# Single-residue changes in a nanobody against a phosphopantetheine attachment site protein

Target, a phosphopantetheine attachment site sequence from Streptosporangiales, possibly one domain of a larger protein: MPEPATGVFTLEDLRSMLRVDDADELTESTVDKEFEYLGYDSLAKYELISQLVRRHGIQISEETMVHLHTPRQAIDHINSLLAAASDNAVRS

Starting nanobody (VHH): QVQLQESGGGLVQAGGSLRLSCAASGNTSGLFSFGWYRQAPGKEREFVAAIFSNGNTKYADSVKGRFTISRDNAKNTVYLQMNSLKPEDTAVYYCASLSTGYWGQGTQVTVSS

The site lay mainly along the target helix bearing R72, I75, D76, N79, S80 and A83, together with an N-terminal stretch that included V8, T10 and L11. Residues are numbered sequentially along each chain, not by an antibody scheme. All structures and effects on binding described here were computed, not measured.

In the starting design, F32 and S33 of CDR1 and F52 and S53 of CDR2 met the target helix, while L98 and S99 of CDR3 reached the N-terminal stretch. Framework residues made peripheral contacts. Each variant was compared with the baseline, meaning the best design up to that point, and every change was made in the nanobody.

## Variant 1: S99T

S99T, in CDR3, ranked worse than the starting design. Both serine and threonine formed a backbone-to-backbone hydrogen bond with target L11, but in the variant, nanobody F32 lost its packing against target I75 and D76. The added methyl group may have shifted how the nanobody sat on the helix. S99 was retained.

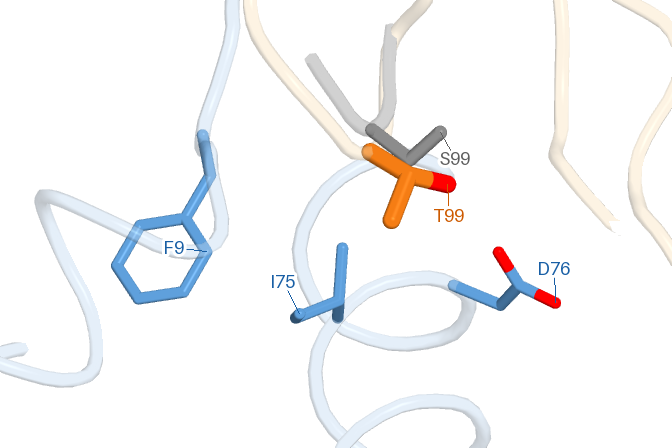
S99T with target F9, I75 and D76, showing the old side chain in gray, the new one in orange and target residues in blue. Throughout, dashed lines are the polar contacts of just the one model drawn; the description keeps to bonds found in a majority of the models.

## Variant 2: K58R

K58R, in CDR2, came out about level with the baseline in the prediction. Lysine had only grazed target S80, A83 and A84, whereas arginine hydrogen-bonded to the backbone and side chain of S80 and packed against both alanines. The extra contacts brought no net gain, possibly because confining a long, charged side chain carries a cost. The change was not adopted.

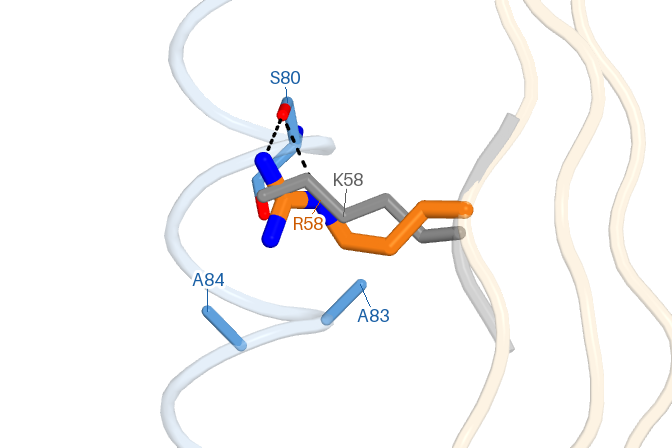
K58R beside target S80, A83 and A84.

## Variant 3: F32M

F32M, in CDR1, was strongly disfavored by the calculation. The phenyl ring had rested against target R72, I75 and D76, and with methionine the complex could not be modelled with confidence. Methionine is hydrophobic but flexible, and it probably could not replace the broad, rigid face of a ring.

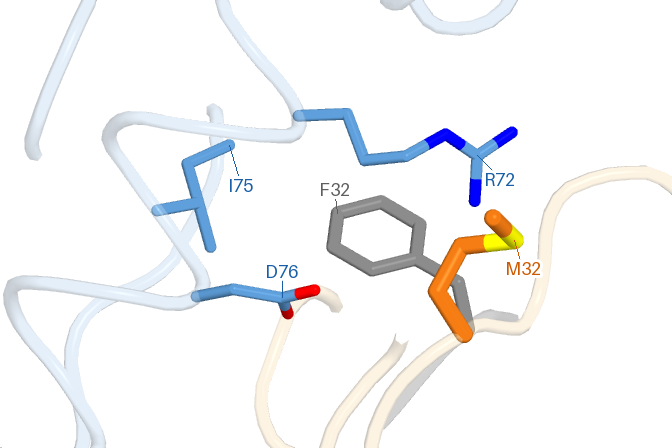
F32M laid onto the earlier design's pose, with target R72, I75 and D76.

## Variant 4: L98G

The CDR3 change L98G ranked far worse. Leucine had packed against target V8 and N79, bridging the N-terminal stretch and the helix, and the glycine variant had no reliable binding arrangement. Removing the side chain presumably left a gap between these two elements and may also have loosened the loop.

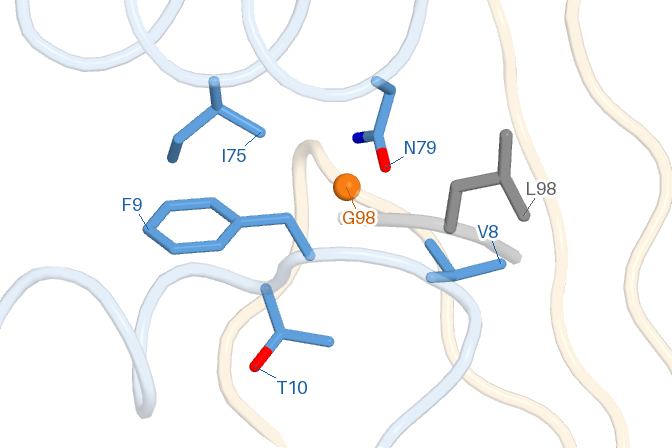
L98G with target V8, F9, T10, I75 and N79.

## Variant 5: F32L

With F32L, the nanobody was expected to be a much weaker binder. No trustworthy model of the complex emerged to show whether leucine could reach target R72, I75 and D76 as phenylalanine had. Together with the methionine result, this suggested that hydrophobicity alone was insufficient at this CDR1 position.

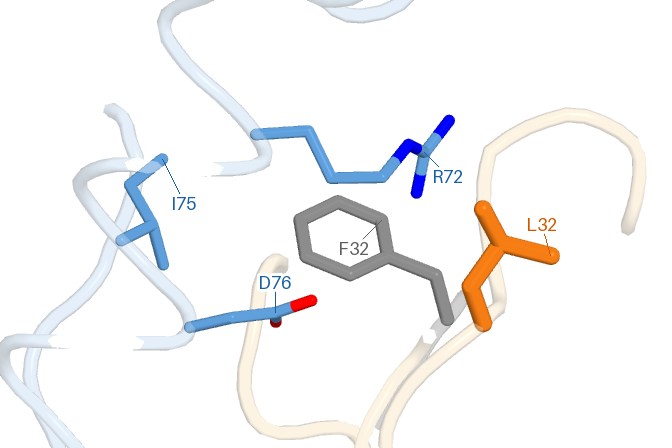
F32L against target R72, I75 and D76.

## Variant 6: G101T

G101T, in CDR3, came out far behind in the prediction. Glycine had made only marginal contact with target T10, yet threonine left the placement of the nanobody uncertain. So faint a contact did not explain the loss. A β-branched residue may have crowded the loop or prevented a backbone conformation available to glycine.

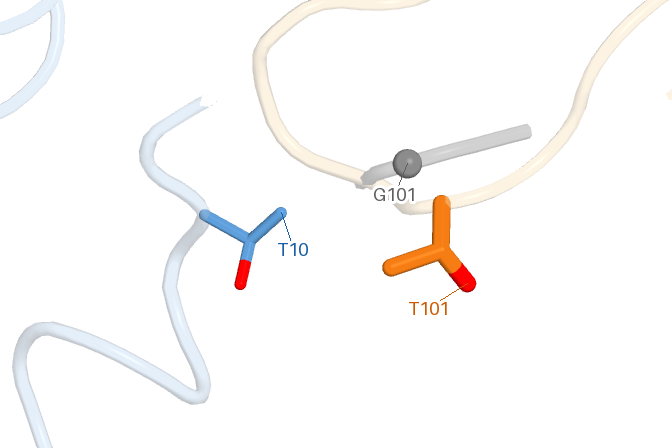
G101T superimposed on the earlier design's pose, with target T10.

## Variant 7: F52L

F52L, in CDR2, was computed to be highly unfavorable. Phenylalanine had lain across target D76, N79 and S80, which span a turn of the helix, and the leucine variant could not be positioned reliably. A flat ring seemed better suited to covering this polar surface than a smaller, branched side chain.

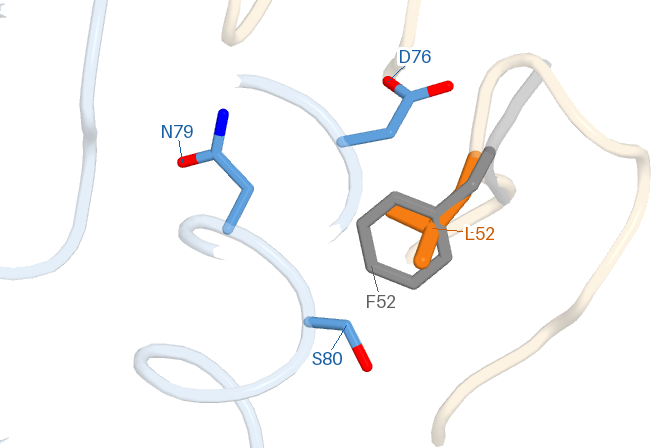
F52L laid onto the earlier design's pose, with target D76, N79 and S80.

## Variant 8: K58Q

K58Q ranked better than the starting design. Where lysine had only brushed target S80, A83 and A84, glutamine packed against S80 and hydrogen-bonded to its backbone. Arginine had formed that bond without benefit, so the advantage may have come from making it with a shorter, uncharged side chain. This variant became the baseline.

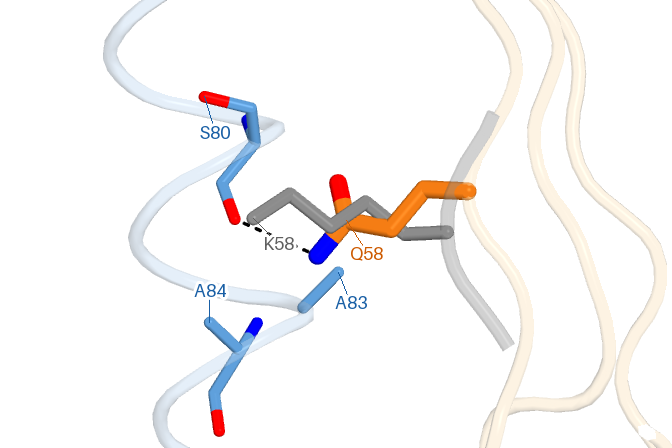
K58Q beside target S80, A83 and A84.

## Variant 9: G30Y

The calculation disfavored G30Y, in CDR1, relative to the new baseline. Tyrosine packed against target E28, a loop residue that glycine had scarcely reached, so the contacts did not account for the decline. Losing the backbone freedom of glycine may have outweighed the added packing. G30 was retained.

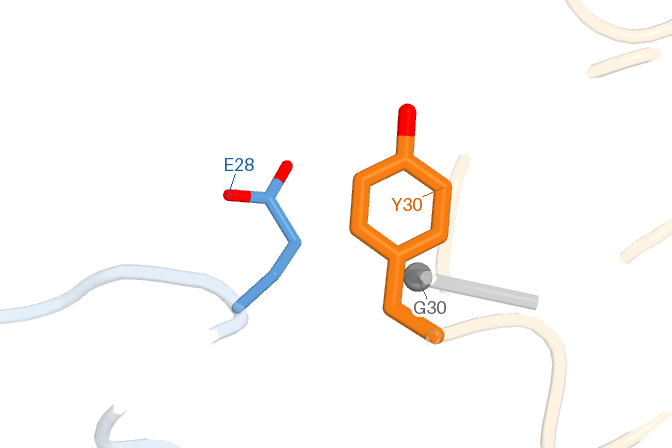
G30Y next to target E28.

## Variant 10: F52L

F52L, this time made in the presence of Q58, ranked worse than the baseline. Leucine kept the packing against target D76 but lost the contacts that phenylalanine had made with N79 and S80, consistent with a side chain too small to span the helical turn. The penalty was milder than before, perhaps because Q58 helped hold CDR2 in place.

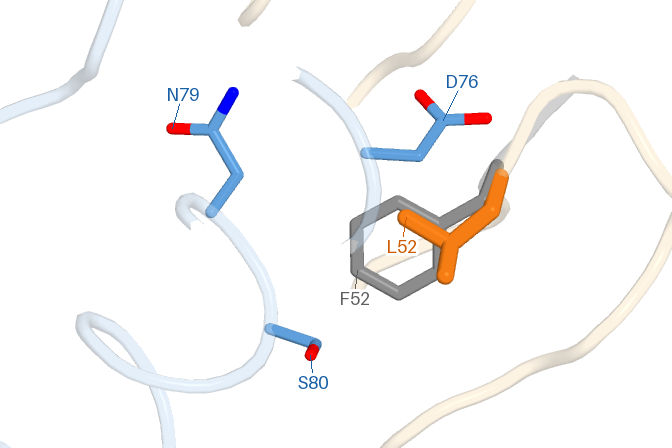
F52L with target D76, N79 and S80.

## Variant 11: S53R

S53R, in CDR2, was expected to give a much weaker binder. Serine had packed against target R72 and hydrogen-bonded to target D76 through both its backbone and its hydroxyl group. The arginine variant yielded no dependable complex. Although arginine can pair with aspartate, repulsion from target R72 may have dominated here.

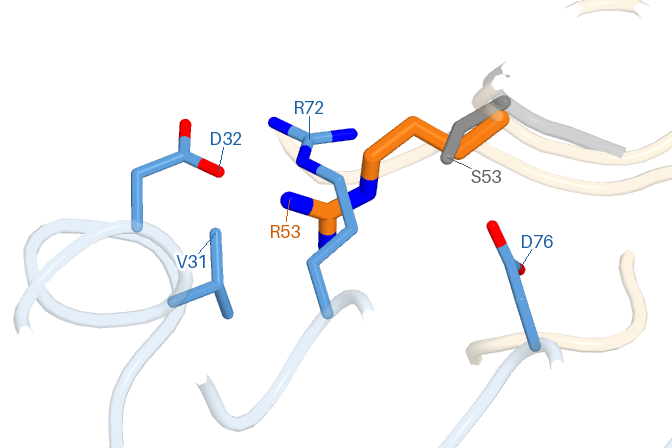
S53R overlaid on the earlier design's pose, with target V31, D32, R72 and D76.

## Variant 12: F52K

F52K fell far behind the baseline in the prediction. With lysine in place of the ring that had covered target D76, N79 and S80, no convincing binding mode was found. A salt bridge to D76 was chemically possible, but the result suggested, as leucine had, that this position depended on broad packing.

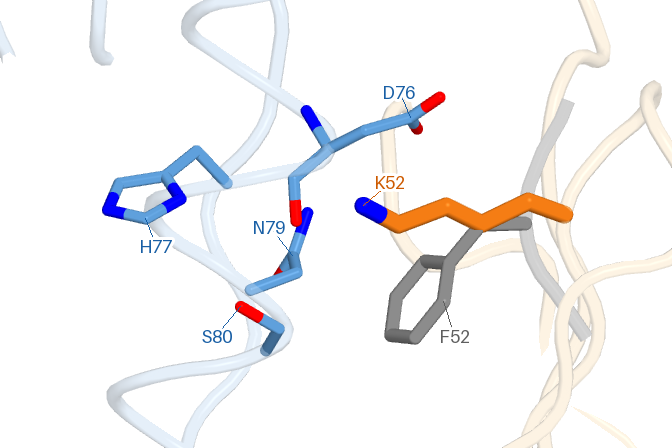
F52K laid onto the earlier design's pose, with target D76, H77, N79 and S80.

## Variant 13: F32W

F32W was favored by the calculation. Like phenylalanine, tryptophan packed against target R72 and I75, but it also reached target V31 and hydrogen-bonded to target D76. The indole probably suited this mixed patch by combining a larger aromatic face with an NH donor. Elsewhere in the nanobody, Q58 gained a hydrogen bond to the side chain of target S80, while S33 lost its bond to D76. The baseline now carried W32 and Q58.

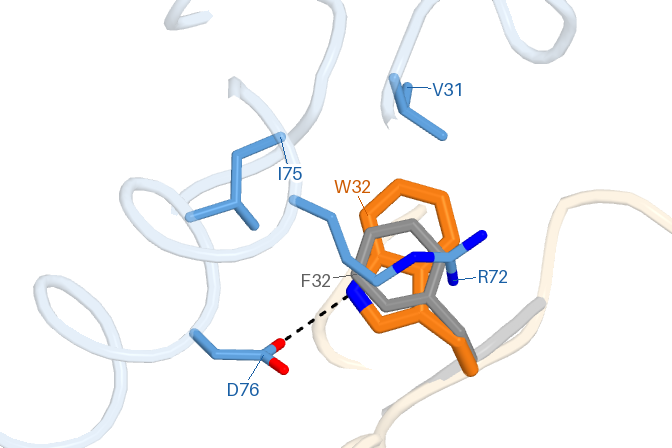
F32W with target V31, R72, I75 and D76.

## Variant 14: S53F

S53F came out ahead in the prediction. Phenylalanine gave up the serine hydroxyl's bond to target D76 but kept the backbone hydrogen bond and the packing against target R72, and nanobody S33 regained its bond to D76. An uncharged ring can lie favorably along an arginine side chain, which may explain the contrast with S53R. F53 joined W32 and Q58 in the baseline.

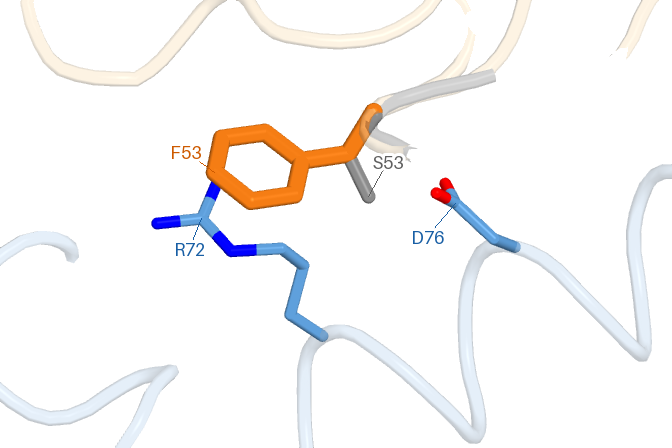
S53F with target R72 and D76.

## Variant 15: G101H

G101H was computed to be unfavorable. Glycine had lightly touched target V8 and T10, whereas histidine grazed only T10, and nanobody L98 gained a backbone hydrogen bond to target N79. These small differences did not explain the result. As with threonine, a side chain here may have disturbed the shape of CDR3, and glycine was kept.

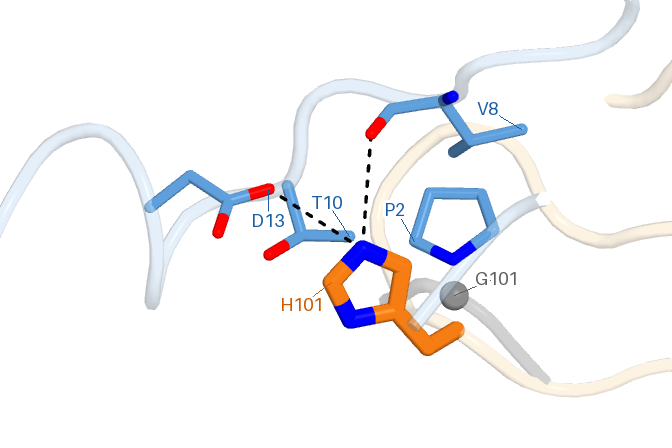
G101H with target P2, V8, T10 and D13.

## Variant 16: L98V

L98V ranked worse than the baseline. Valine packed against the same target residues as leucine, V8 and N79, so no partner was lost. Being one carbon shorter, it probably filled the space between them less completely, a milder form of the defect inferred for glycine. L98 was retained.

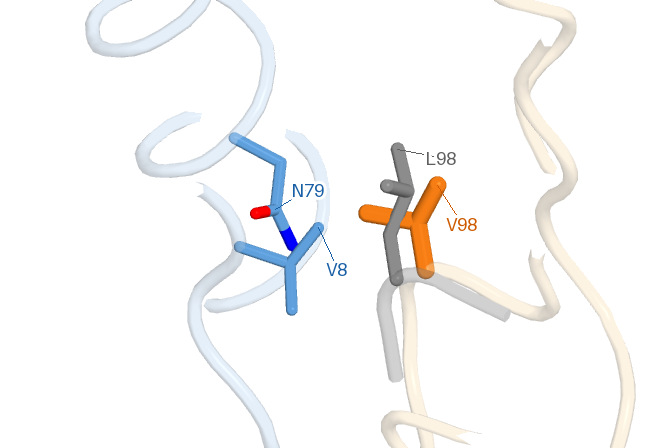
L98V with target V8 and N79.

## Variant 17: W32Y

The W32Y variant was expected to be a weaker binder than the baseline. Tyrosine packed against target R72 and D76 but lost tryptophan's contacts with V31 and I75 and its hydrogen bond to D76. Nanobody L98 also lost its packing against target V8. A single ring with a hydroxyl at its tip apparently matched neither the breadth nor the donor position of the indole, and W32 was kept.

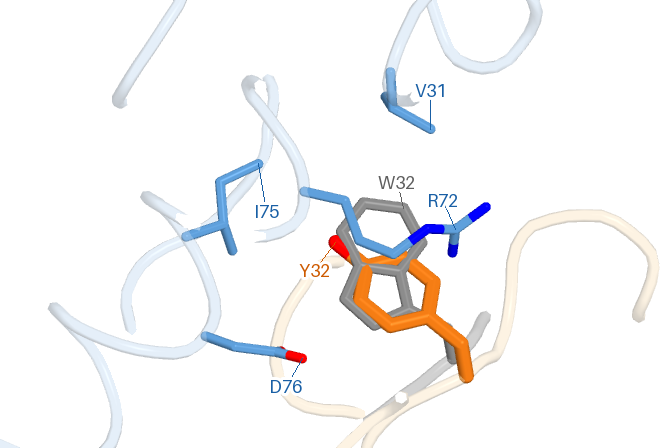
W32Y with target V31, R72, I75 and D76.

## Final design

The best design was variant 14, which combined K58Q, F32W and S53F. It ranked far better than the starting nanobody, and its interface was predicted with confidence.

Final sequence: QVQLQESGGGLVQAGGSLRLSCAASGNTSGLWSFGWYRQAPGKEREFVAAIFFNGNTQYADSVKGRFTISRDNAKNTVYLQMNSLKPEDTAVYYCASLSTGYWGQGTQVTVSS

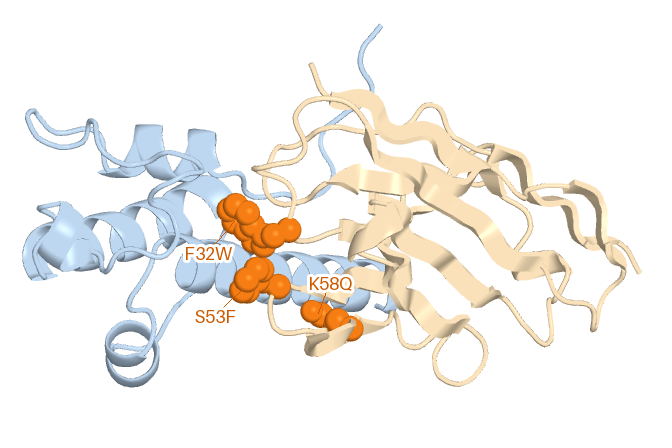
The whole final complex, with the target in pale blue, the nanobody in pale orange and the side chains that differ from the start as orange spheres.

## What the predictions favor for this target

The predictions favored aromatic side chains along the target helix from R72 to S80. Tryptophan did best at nanobody position 32, covering target V31, R72 and I75 and bonding to D76. Phenylalanine was preferred at position 52, across target D76, N79 and S80, and at position 53, against target R72. Target D76 was the polar center of the interface, accepting hydrogen bonds from W32, S33 and the backbone of F53. A neutral glutamine at position 58 bonded to target S80 and outranked lysine, whereas arginine did not.

In CDR3, the calculations favored a full-length leucine at position 98, between target V8 and N79, and serine over threonine at position 99, whose backbone paired with target L11. At the periphery, framework F47 and W103 packed against target A83 and T6, respectively, and framework D61 made a backbone hydrogen bond to target D87 despite their like charges. None of these framework positions was varied.

The changes to avoid, according to the predictions, were aliphatic replacements for the rings at positions 32 and 52, positive charge at 52 or 53, smaller residues at 98, and bulk in place of the glycines at 30 and 101. Added contacts did not by themselves improve a design, and the favored changes were those that fitted an uncharged side chain closely against the target helix.